Researcher: The target is an NYN domain-containing protein from Puniceicoccales: MSETKRRKAFFFIDGFNLYHSILAAEKLMPEEQLKWLDIPSFCRSYLPLLGKDVDLGEVHYFSAYADHLQQEAPDKPERHRKFVRALTASKVIAHIGRFYPKQVWSHQLTMWLDAYEEKETDVAIACKVLSLAQRNAFDVAVLVTGDSDFSPLARTFIQDFPHKKIRFAFPFARISKELKQICLDSFTISKEAYQKYQFPDKVRLPSKKFVTIPQEWKPNSG

The starting design is an 89-residue minibinder: MELRKQAALPGGNRIVLRIYDENDNILLELSERYSADISSARRAARELVRRAARELERRGVENAEKIVRGVREMMEALVAFLERQLDYF

Modelled complex:
């Protein structure tokens, strides 16, 4: 057997960028609930676009829990934790950051508003991509994001790792023309892909227990 | 002369609307609660506009329509901010 050059693709998921794309898709498909996404299965479906002999390696998911909403909306960070539990049961490697408080001046309201901002997710993704590339952990990196702030990562990667590939999978309604021009082989994710690749309502954990889809995320039509 | 208007988010999922008279005394103070979702916040904002319009008309306030337009614009800005803050899973 002479052809043993199977390549390994790692996926790096910008969790909030993907989440907001899912919300955009739900606005166009109001009968659908698309949040219970089977990210590993979804990533595997794109391997043919990466080449003939590409295997799915690691899937890295980057997000932060909105714990600042705990008192007013405790179900939101709890639903997110359930989703991450389903992802990790499916071998996804989760990287969970933090929200930081920030005051924002509103000219329209003539007042300071207390806000929260997710920070450092882009840096965490970039650091992980470069670190794993340096360790020769993958042949292809696929970043699931449309955030043009990744342009420096893309350029650095191409320069420093010319024998590896970096590609962007732009979530629905989140296309970056800038990133597309840097990485010509980048592709878009259709809203129909979210519909196709949902977890079952119950996801089996290693402990023989299940994590169950949040009630608020269940499709209304049976 | 345009009466001063103020929106506030005091916590507890409440929107407070204040309208002040020419002497900077509170002419009207209204509040509405919302659940932690954007649809509820939009409904609360719309109800505040409706209640403000009704009270200003009942009291015969001069330029009530202009004041209500300003309240509506302010509530729209507040809802846009809340949307960005509540849009998490």
């Amino acid at each position: 057997m002479s052809e043993t050059k199977r390549r390994k693709a790692f996926f790096f998921i910008d969790g909030f960028n993907l989440y907001h794309s899912i919300l955009a898709a739900e606005k166009l498909m109001p009968e659908e609930q698309l949040k219970w996404l089977d990210i590993p299965s979804f990533c595997r479906s794109y391997l043919p676009l990466l080449g003939k002999d590409v295997d799915l390696g690691e899937v890295h998911y980057f997000s932060a829990y909105a714990d600042h909403l705990q008192q007013e909306a405790p179900d939101k960070p709890e639903r997110h934790r359930k989703f991450v539990r389903a992802l990790t049961a499916s071998k996804v490697i989760a990287h969970i950051g933090r929200f930081y408080p920030k005051q924002v001046w509103s000219h329209q309201l003539t007042m300071w508003l207390d806000a929260y901002e997710e920070k450092e997710t882009d840096v965490a993704i970039a650091c992980k991509v470069l670190s794993l590339a340096q360790r020769n952990a993958f042949d292809v990196a696929v970043l699931v994001t449309g955030d043009s702030d990744f342009s420096p990562l893309a350029r650095t990667f191409i320069q420093d790792f010319p024998h590896k590939k970096i590609r962007f999978a732009f979530p629905f309604a989140r296309i970056s023309k800038e990133l597309k021009q840097i990485c010509l082989d980048s592709f878009t994710i259709s809203k129909e892909a979210y519909q196709k690749y949902q977890f079952p309502d119950k996801v089996r954990l290693p402990s023989k227990k299940f994590v169950t889809i949040p009630q608020e995320w269940k499709p209304n039509s049976g | 002369m345009e009466l001063r208007k103020q929106a506030a988010l005091p916590g507890g999922n409440r929107i407070v609307l204040r309208i002040y008279d020419e002497n900077d005394n509170i002419l009207l103070e209204l509040s509405e609660r919302y659940s932690a979702d954007i649809s509820s916040a939009r409904r609360a904002a719309r109800e505040l506009v409706r209640r403000a319009a009704r009270e200003l008309e009942r009291r015969g306030v001069e330029n009530a329509e202009k004041i209500v337009r300003g309240v509506r614009e302010m509530m729209e800005a507040l809802v846009a901010f809340l949307e960005r803050q509540l849009d998490y899973f």

How does it sit?

Modeller: Mostly on its second helix and tail. Binder Met74, Ala77 and Leu78 gather around target Leu109, while binder Phe81 and Gln85 lie along the target's stretch from Leu113 to Tyr116. In the tail, Tyr88 meets target Phe16, Ala66, Leu69 and Phe99, and Phe89 nestles among target Phe16, Tyr19, His80 and Trp217. All structures and outcomes here are computed, not measured in an experiment.

Researcher: What comes of changing binder leucine 78 to histidine and phenylalanine 81 to methionine?

Modeller: The pair is predicted to be deleterious. Leu78 lay against target Leu109, and Phe81 against target Leu113 and Ala115. The variant cannot be placed reliably, so it is only an inference that polar histidine suits Leu109 poorly.

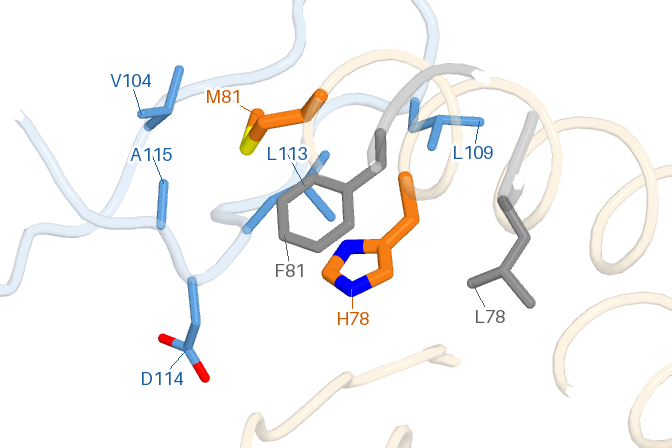
Leucine 78 to histidine and phenylalanine 81 to methionine, with old side chains gray, new ones orange, and target residues including Leu109 and Leu113 blue. Dashes in these pictures mark polar contacts in a single prediction; a bond that most other predictions lack is treated as absent in the text.

Researcher: And phenylalanine 81 to isoleucine with glutamine 85 to lysine?

Modeller: That is a far poorer predicted binder. Gln85 hydrogen-bonded to the backbone of target Tyr116. Lysine may not reproduce that bond, and isoleucine lacks the flat ring that covered target Leu113, but there is no dependable pose to check.

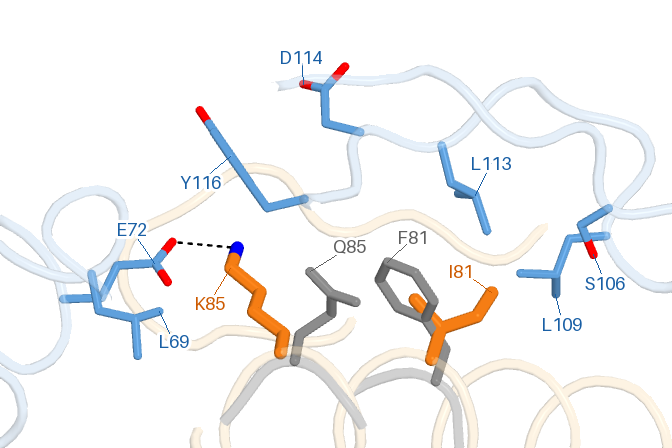
Phenylalanine 81 to isoleucine and glutamine 85 to lysine, with target Leu113, Asp114 and Tyr116.

Researcher: What about glutamine 85 to leucine and leucine 86 to methionine?

Modeller: The calculation disfavors them, and leaves the binder's placement uncertain. Leu86 bonded to target Lys76 through its backbone, which methionine could also do. A leucine side chain at 85 cannot hydrogen-bond, so that may be the costlier mutation.

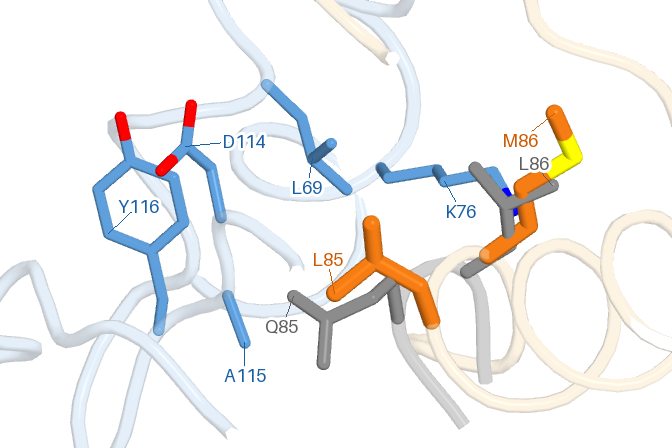
Glutamine 85 to leucine and leucine 86 to methionine, with target Lys76, Ala115 and Tyr116.

Researcher: How does aspartate 87 to glutamate fare alongside phenylalanine 89 to glutamine?

Modeller: This step is predicted to be strongly deleterious, and yields no trustworthy pose. Asp87 only grazed the target, whereas Phe89 filled an aromatic pocket. Exchanging that ring for a polar amide is the likelier cause.

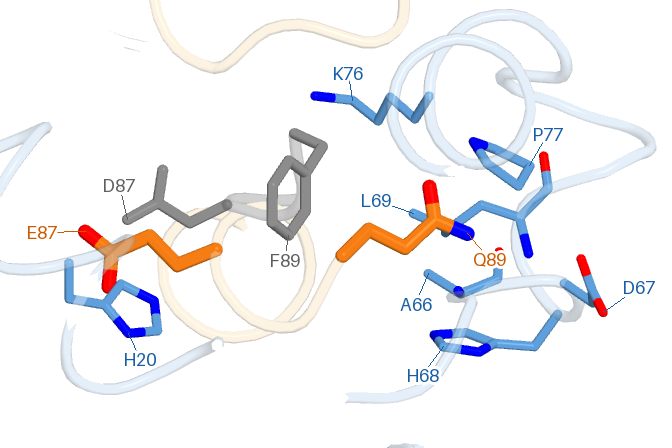
Aspartate 87 to glutamate and phenylalanine 89 to glutamine, overlaid on the earlier design's pose, with target His20, Leu69 and Lys76.

Researcher: Suppose we take glycine 12 to arginine and phenylalanine 89 to arginine?

Modeller: The result is a much poorer predicted binder, so the starting design remains the running best. Gly12 had no lasting contact, and the new contacts are unresolved. Burying a charge in Phe89's pocket is probably costly, though losing a loop glycine could also strain the binder.

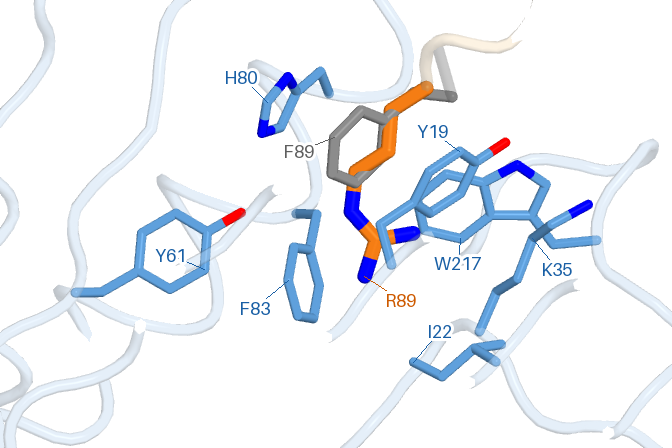
Phenylalanine 89 to arginine, with target Tyr19, His80 and Trp217.

Researcher: What about leucine 78 to isoleucine with phenylalanine 81 to histidine?

Modeller: That is predicted to be beneficial, and becomes the running best. Ile78 keeps a hydrophobic contact with target Leu109. His81 gives up target Ala115 but stays against Leu113 and adds a hydrogen bond to the backbone of target Asp114. A ring with polar nitrogens plausibly suits this mix of greasy side chain and accessible backbone, although either mutation could supply the gain.

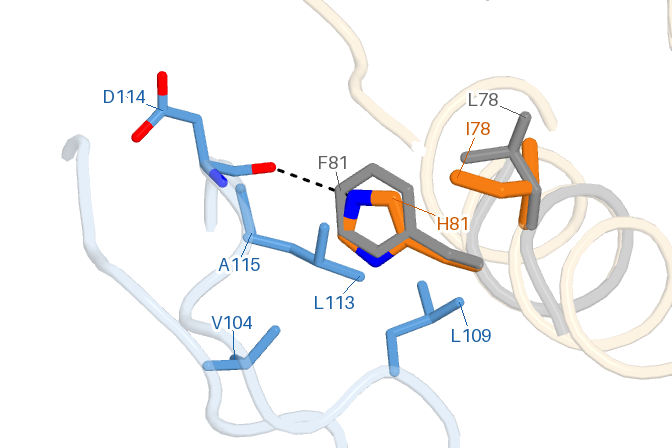
Leucine 78 to isoleucine and phenylalanine 81 to histidine, with target Leu109, Leu113 and Asp114.

Researcher: From there, methionine 74 to leucine and tyrosine 88 to isoleucine?

Modeller: The calculation favors the pair, and both carry forward. Leu74 rests on target Leu109 as methionine did. Ile88 keeps target Phe16 and Ala66 and trades Phe99 for Leu69, suggesting that a compact hydrophobic side chain fits this patch. Elsewhere, binder Ala8 gains target Met111, and binder Ala36 loses target Ala73.

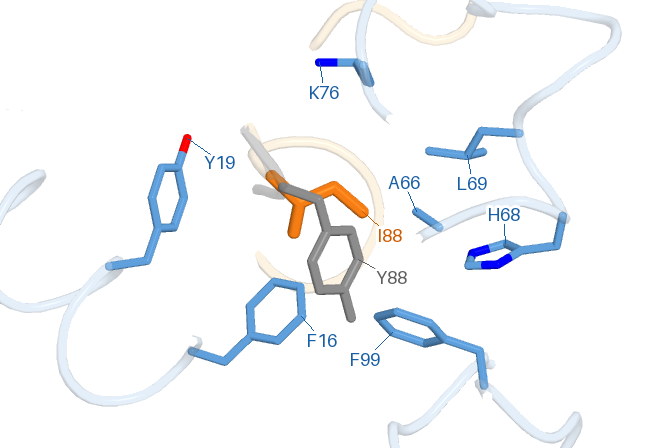
Tyrosine 88 to isoleucine, with target Phe16, Ala66, Leu69 and Phe99.

Researcher: What happens with leucine 86 to valine and isoleucine 88 to methionine?

Modeller: They are strongly disfavored. Val86 retains the backbone bond to target Lys76, and Met88 keeps isoleucine's partners while also reaching target His68 and Phe99. The contacts don't explain the drop, and touching more of the target is evidently no guarantee of a better prediction.

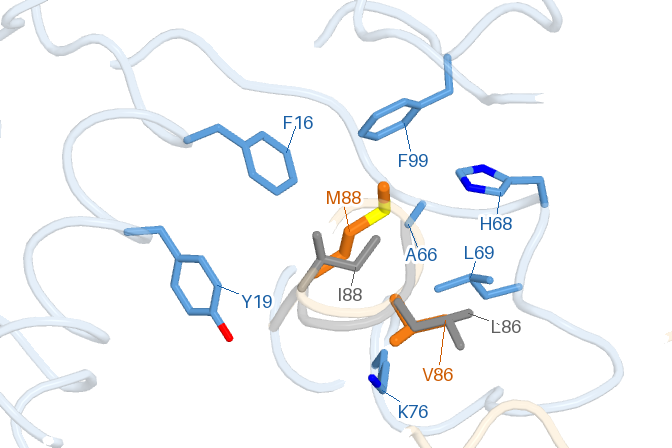
Leucine 86 to valine and isoleucine 88 to methionine, with target Phe16, His68, Lys76 and Phe99.

Researcher: And alanine 36 to glycine with aspartate 87 to asparagine?

Modeller: That makes a poorer predicted binder. Ala36 leaned on target Glu72, which glycine only brushes. Asn87 settles against target Leu23, and binder Asn13 against Glu72, but perhaps these gains cannot offset a missing methyl group and a looser loop.

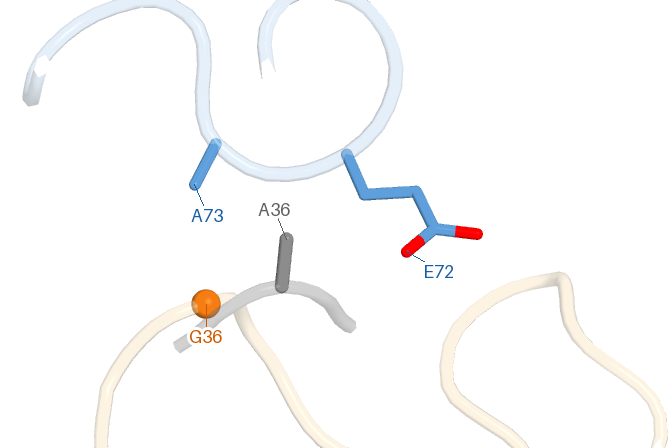
Alanine 36 to glycine, with target Glu72 and Ala73.

Researcher: How about lysine 5 to glutamate, alanine 8 to arginine and alanine 77 to valine?

Modeller: Together they give a better predicted binder, the new running best. Arg8 keeps target Met111 and adds hydrogen bonds to target Thr110 and the backbone of Leu109. Val77 offers more hydrophobic surface to the same target residues, Gln108 and Leu109, while position 5 stays out of steady contact. Binder Leu9 now meets target Leu113 and binder Asp87 meets target Leu23, though binder Leu74 leaves Leu109 and binder Arg42 nears the similarly charged target Lys27. A closer fit around Leu109 may explain the gain, but no single mutation can be credited.

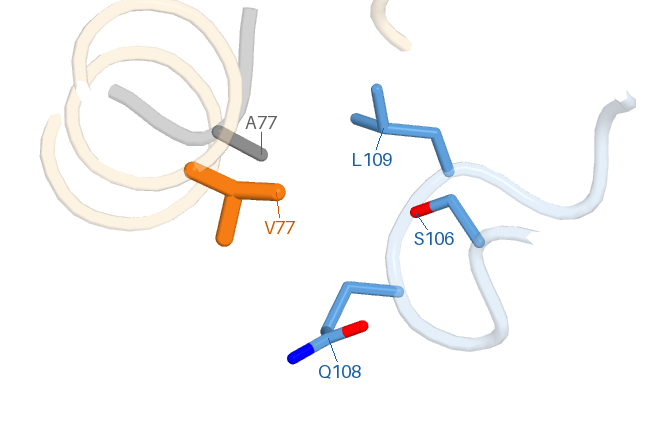
Alanine 77 to valine, with target Ser106, Gln108 and Leu109.

Researcher: What follows from arginine 8 to lysine and phenylalanine 89 to tyrosine?

Modeller: This step is predicted to be neutral, so the running best stands. Lys8 still touches target Met111 but loses arginine's hydrogen bonds. Tyr89 preserves the aromatic contacts and adds bonds to target Tyr61 and the backbone of target Gly15. Loss and gain may cancel, or both may matter little.

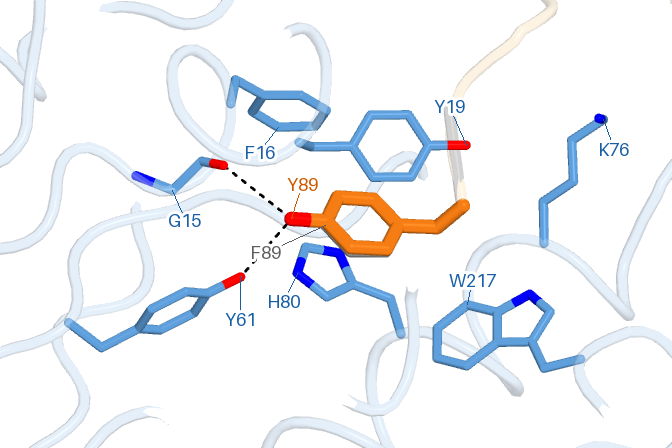
Phenylalanine 89 to tyrosine, with target Gly15, Tyr61, His80 and Trp217.

Researcher: And arginine 8 to histidine with phenylalanine 89 to glutamate?

Modeller: The calculation heavily disfavors them, and finds no convincing arrangement. Histidine may be too short for Arg8's hydrogen bonds. Glutamate, like glutamine and arginine before it, probably suits the aromatic pocket poorly.

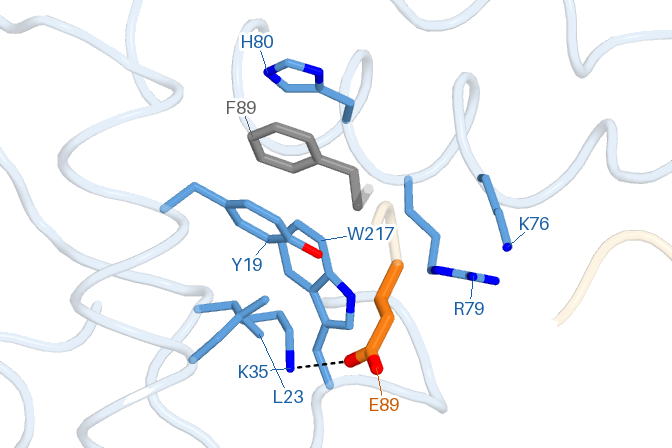
Phenylalanine 89 to glutamate, with target Tyr19, Arg79, His80 and Trp217.

Researcher: What of alanine 36 to histidine, isoleucine 88 to tyrosine and phenylalanine 89 to leucine?

Modeller: That is a far poorer predicted binder, even though His36 adds a hydrogen bond to target Glu72 and Tyr88 regains target Phe99. Leu89 keeps its backbone bonds to target Tyr19 and Arg79 but loses target Phe16. The pocket may need a ring as well as hydrophobicity, though the other mutations could share the blame.

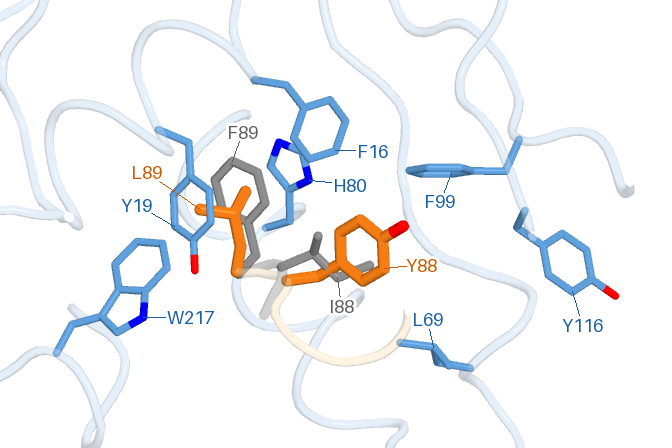
Isoleucine 88 to tyrosine and phenylalanine 89 to leucine, with target Phe16, Tyr19, Phe99 and Trp217.

Researcher: How do leucine 9 to valine and arginine 42 to serine do?

Modeller: They are predicted to be strongly deleterious. Ser42 removes the like-charge pairing with target Lys27, but the shorter Val9 loses target Leu113 and merely skims Met111. That lost packing may outweigh any electrostatic relief, or serine may weaken the binder's first helix.

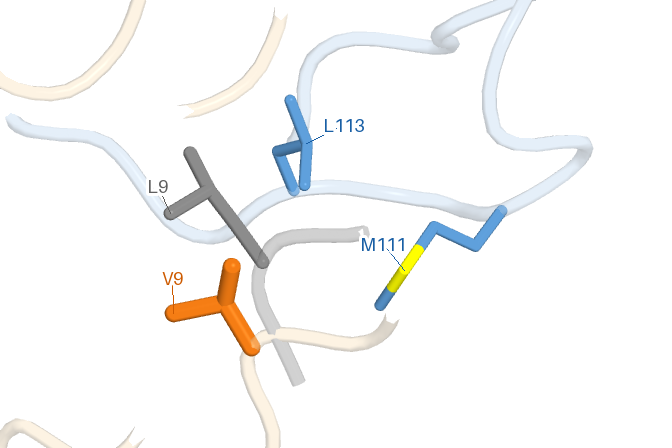
Leucine 9 to valine, with target Met111 and Leu113.

Researcher: And alanine 7 to serine with isoleucine 78 to lysine?

Modeller: The pair is sharply disfavored, with no reliable pose. Ala7 scarcely reached target Leu109, whereas Ile78 sat against it. As with histidine earlier, a polar group at 78 probably spoils that hydrophobic contact.

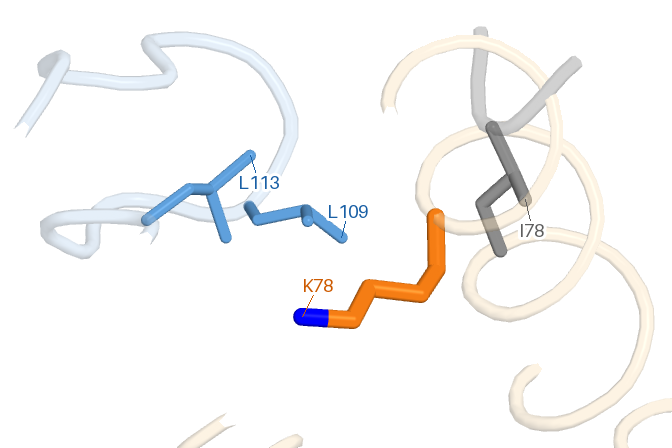
Isoleucine 78 to lysine, with target Leu109 and Leu113.

Researcher: Which design comes out best overall?

Modeller: The one carrying Glu5, Arg8, Leu74, Val77, Ile78, His81 and Ile88. It is a far better predicted binder than the start, with a confidently modelled interface: MELREQARLPGGNRIVLRIYDENDNILLELSERYSADISSARRAARELVRRAARELERRGVENAEKIVRGVRELMEVIVAHLERQLDIF

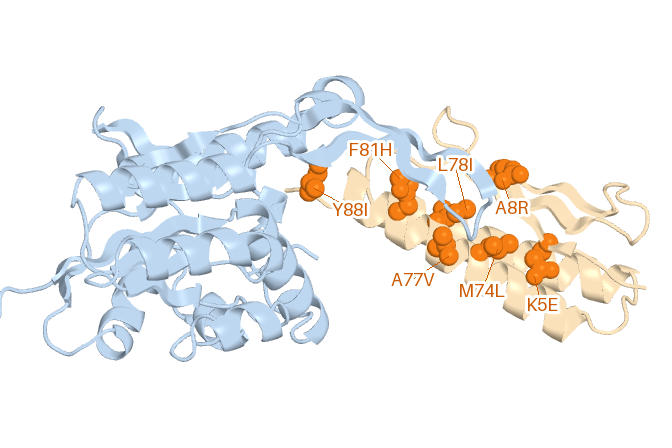
The whole final complex, with the target pale blue, the binder pale orange and side chains that differ from the start as orange spheres.

Researcher: So what does this target want from a binder?

Modeller: The mutations came in groups, so each position's preference is an inference. In the binder's tail, the predictions favor phenylalanine or tyrosine at 89, filling the pocket of target Phe16, Tyr19, His80 and Trp217. Beside it they favor compact, hydrophobic isoleucine at 88, with leucine retained at 86.

Along the helix, they favor branched hydrophobic residues at 77 and 78 against target Leu109, then histidine at 81 and glutamine at 85, which combine packing with hydrogen bonds to the target's backbone. Binder Arg8 and Leu9 support the same stretch of the target, and binder Ala36 rests on target Glu72.

The predictions argue against charged or amide side chains at 89, and probably leucine there too. They also disfavor designs that put a polar residue at 78, replace Gln85, shorten Leu9 or reduce Ala36 to glycine.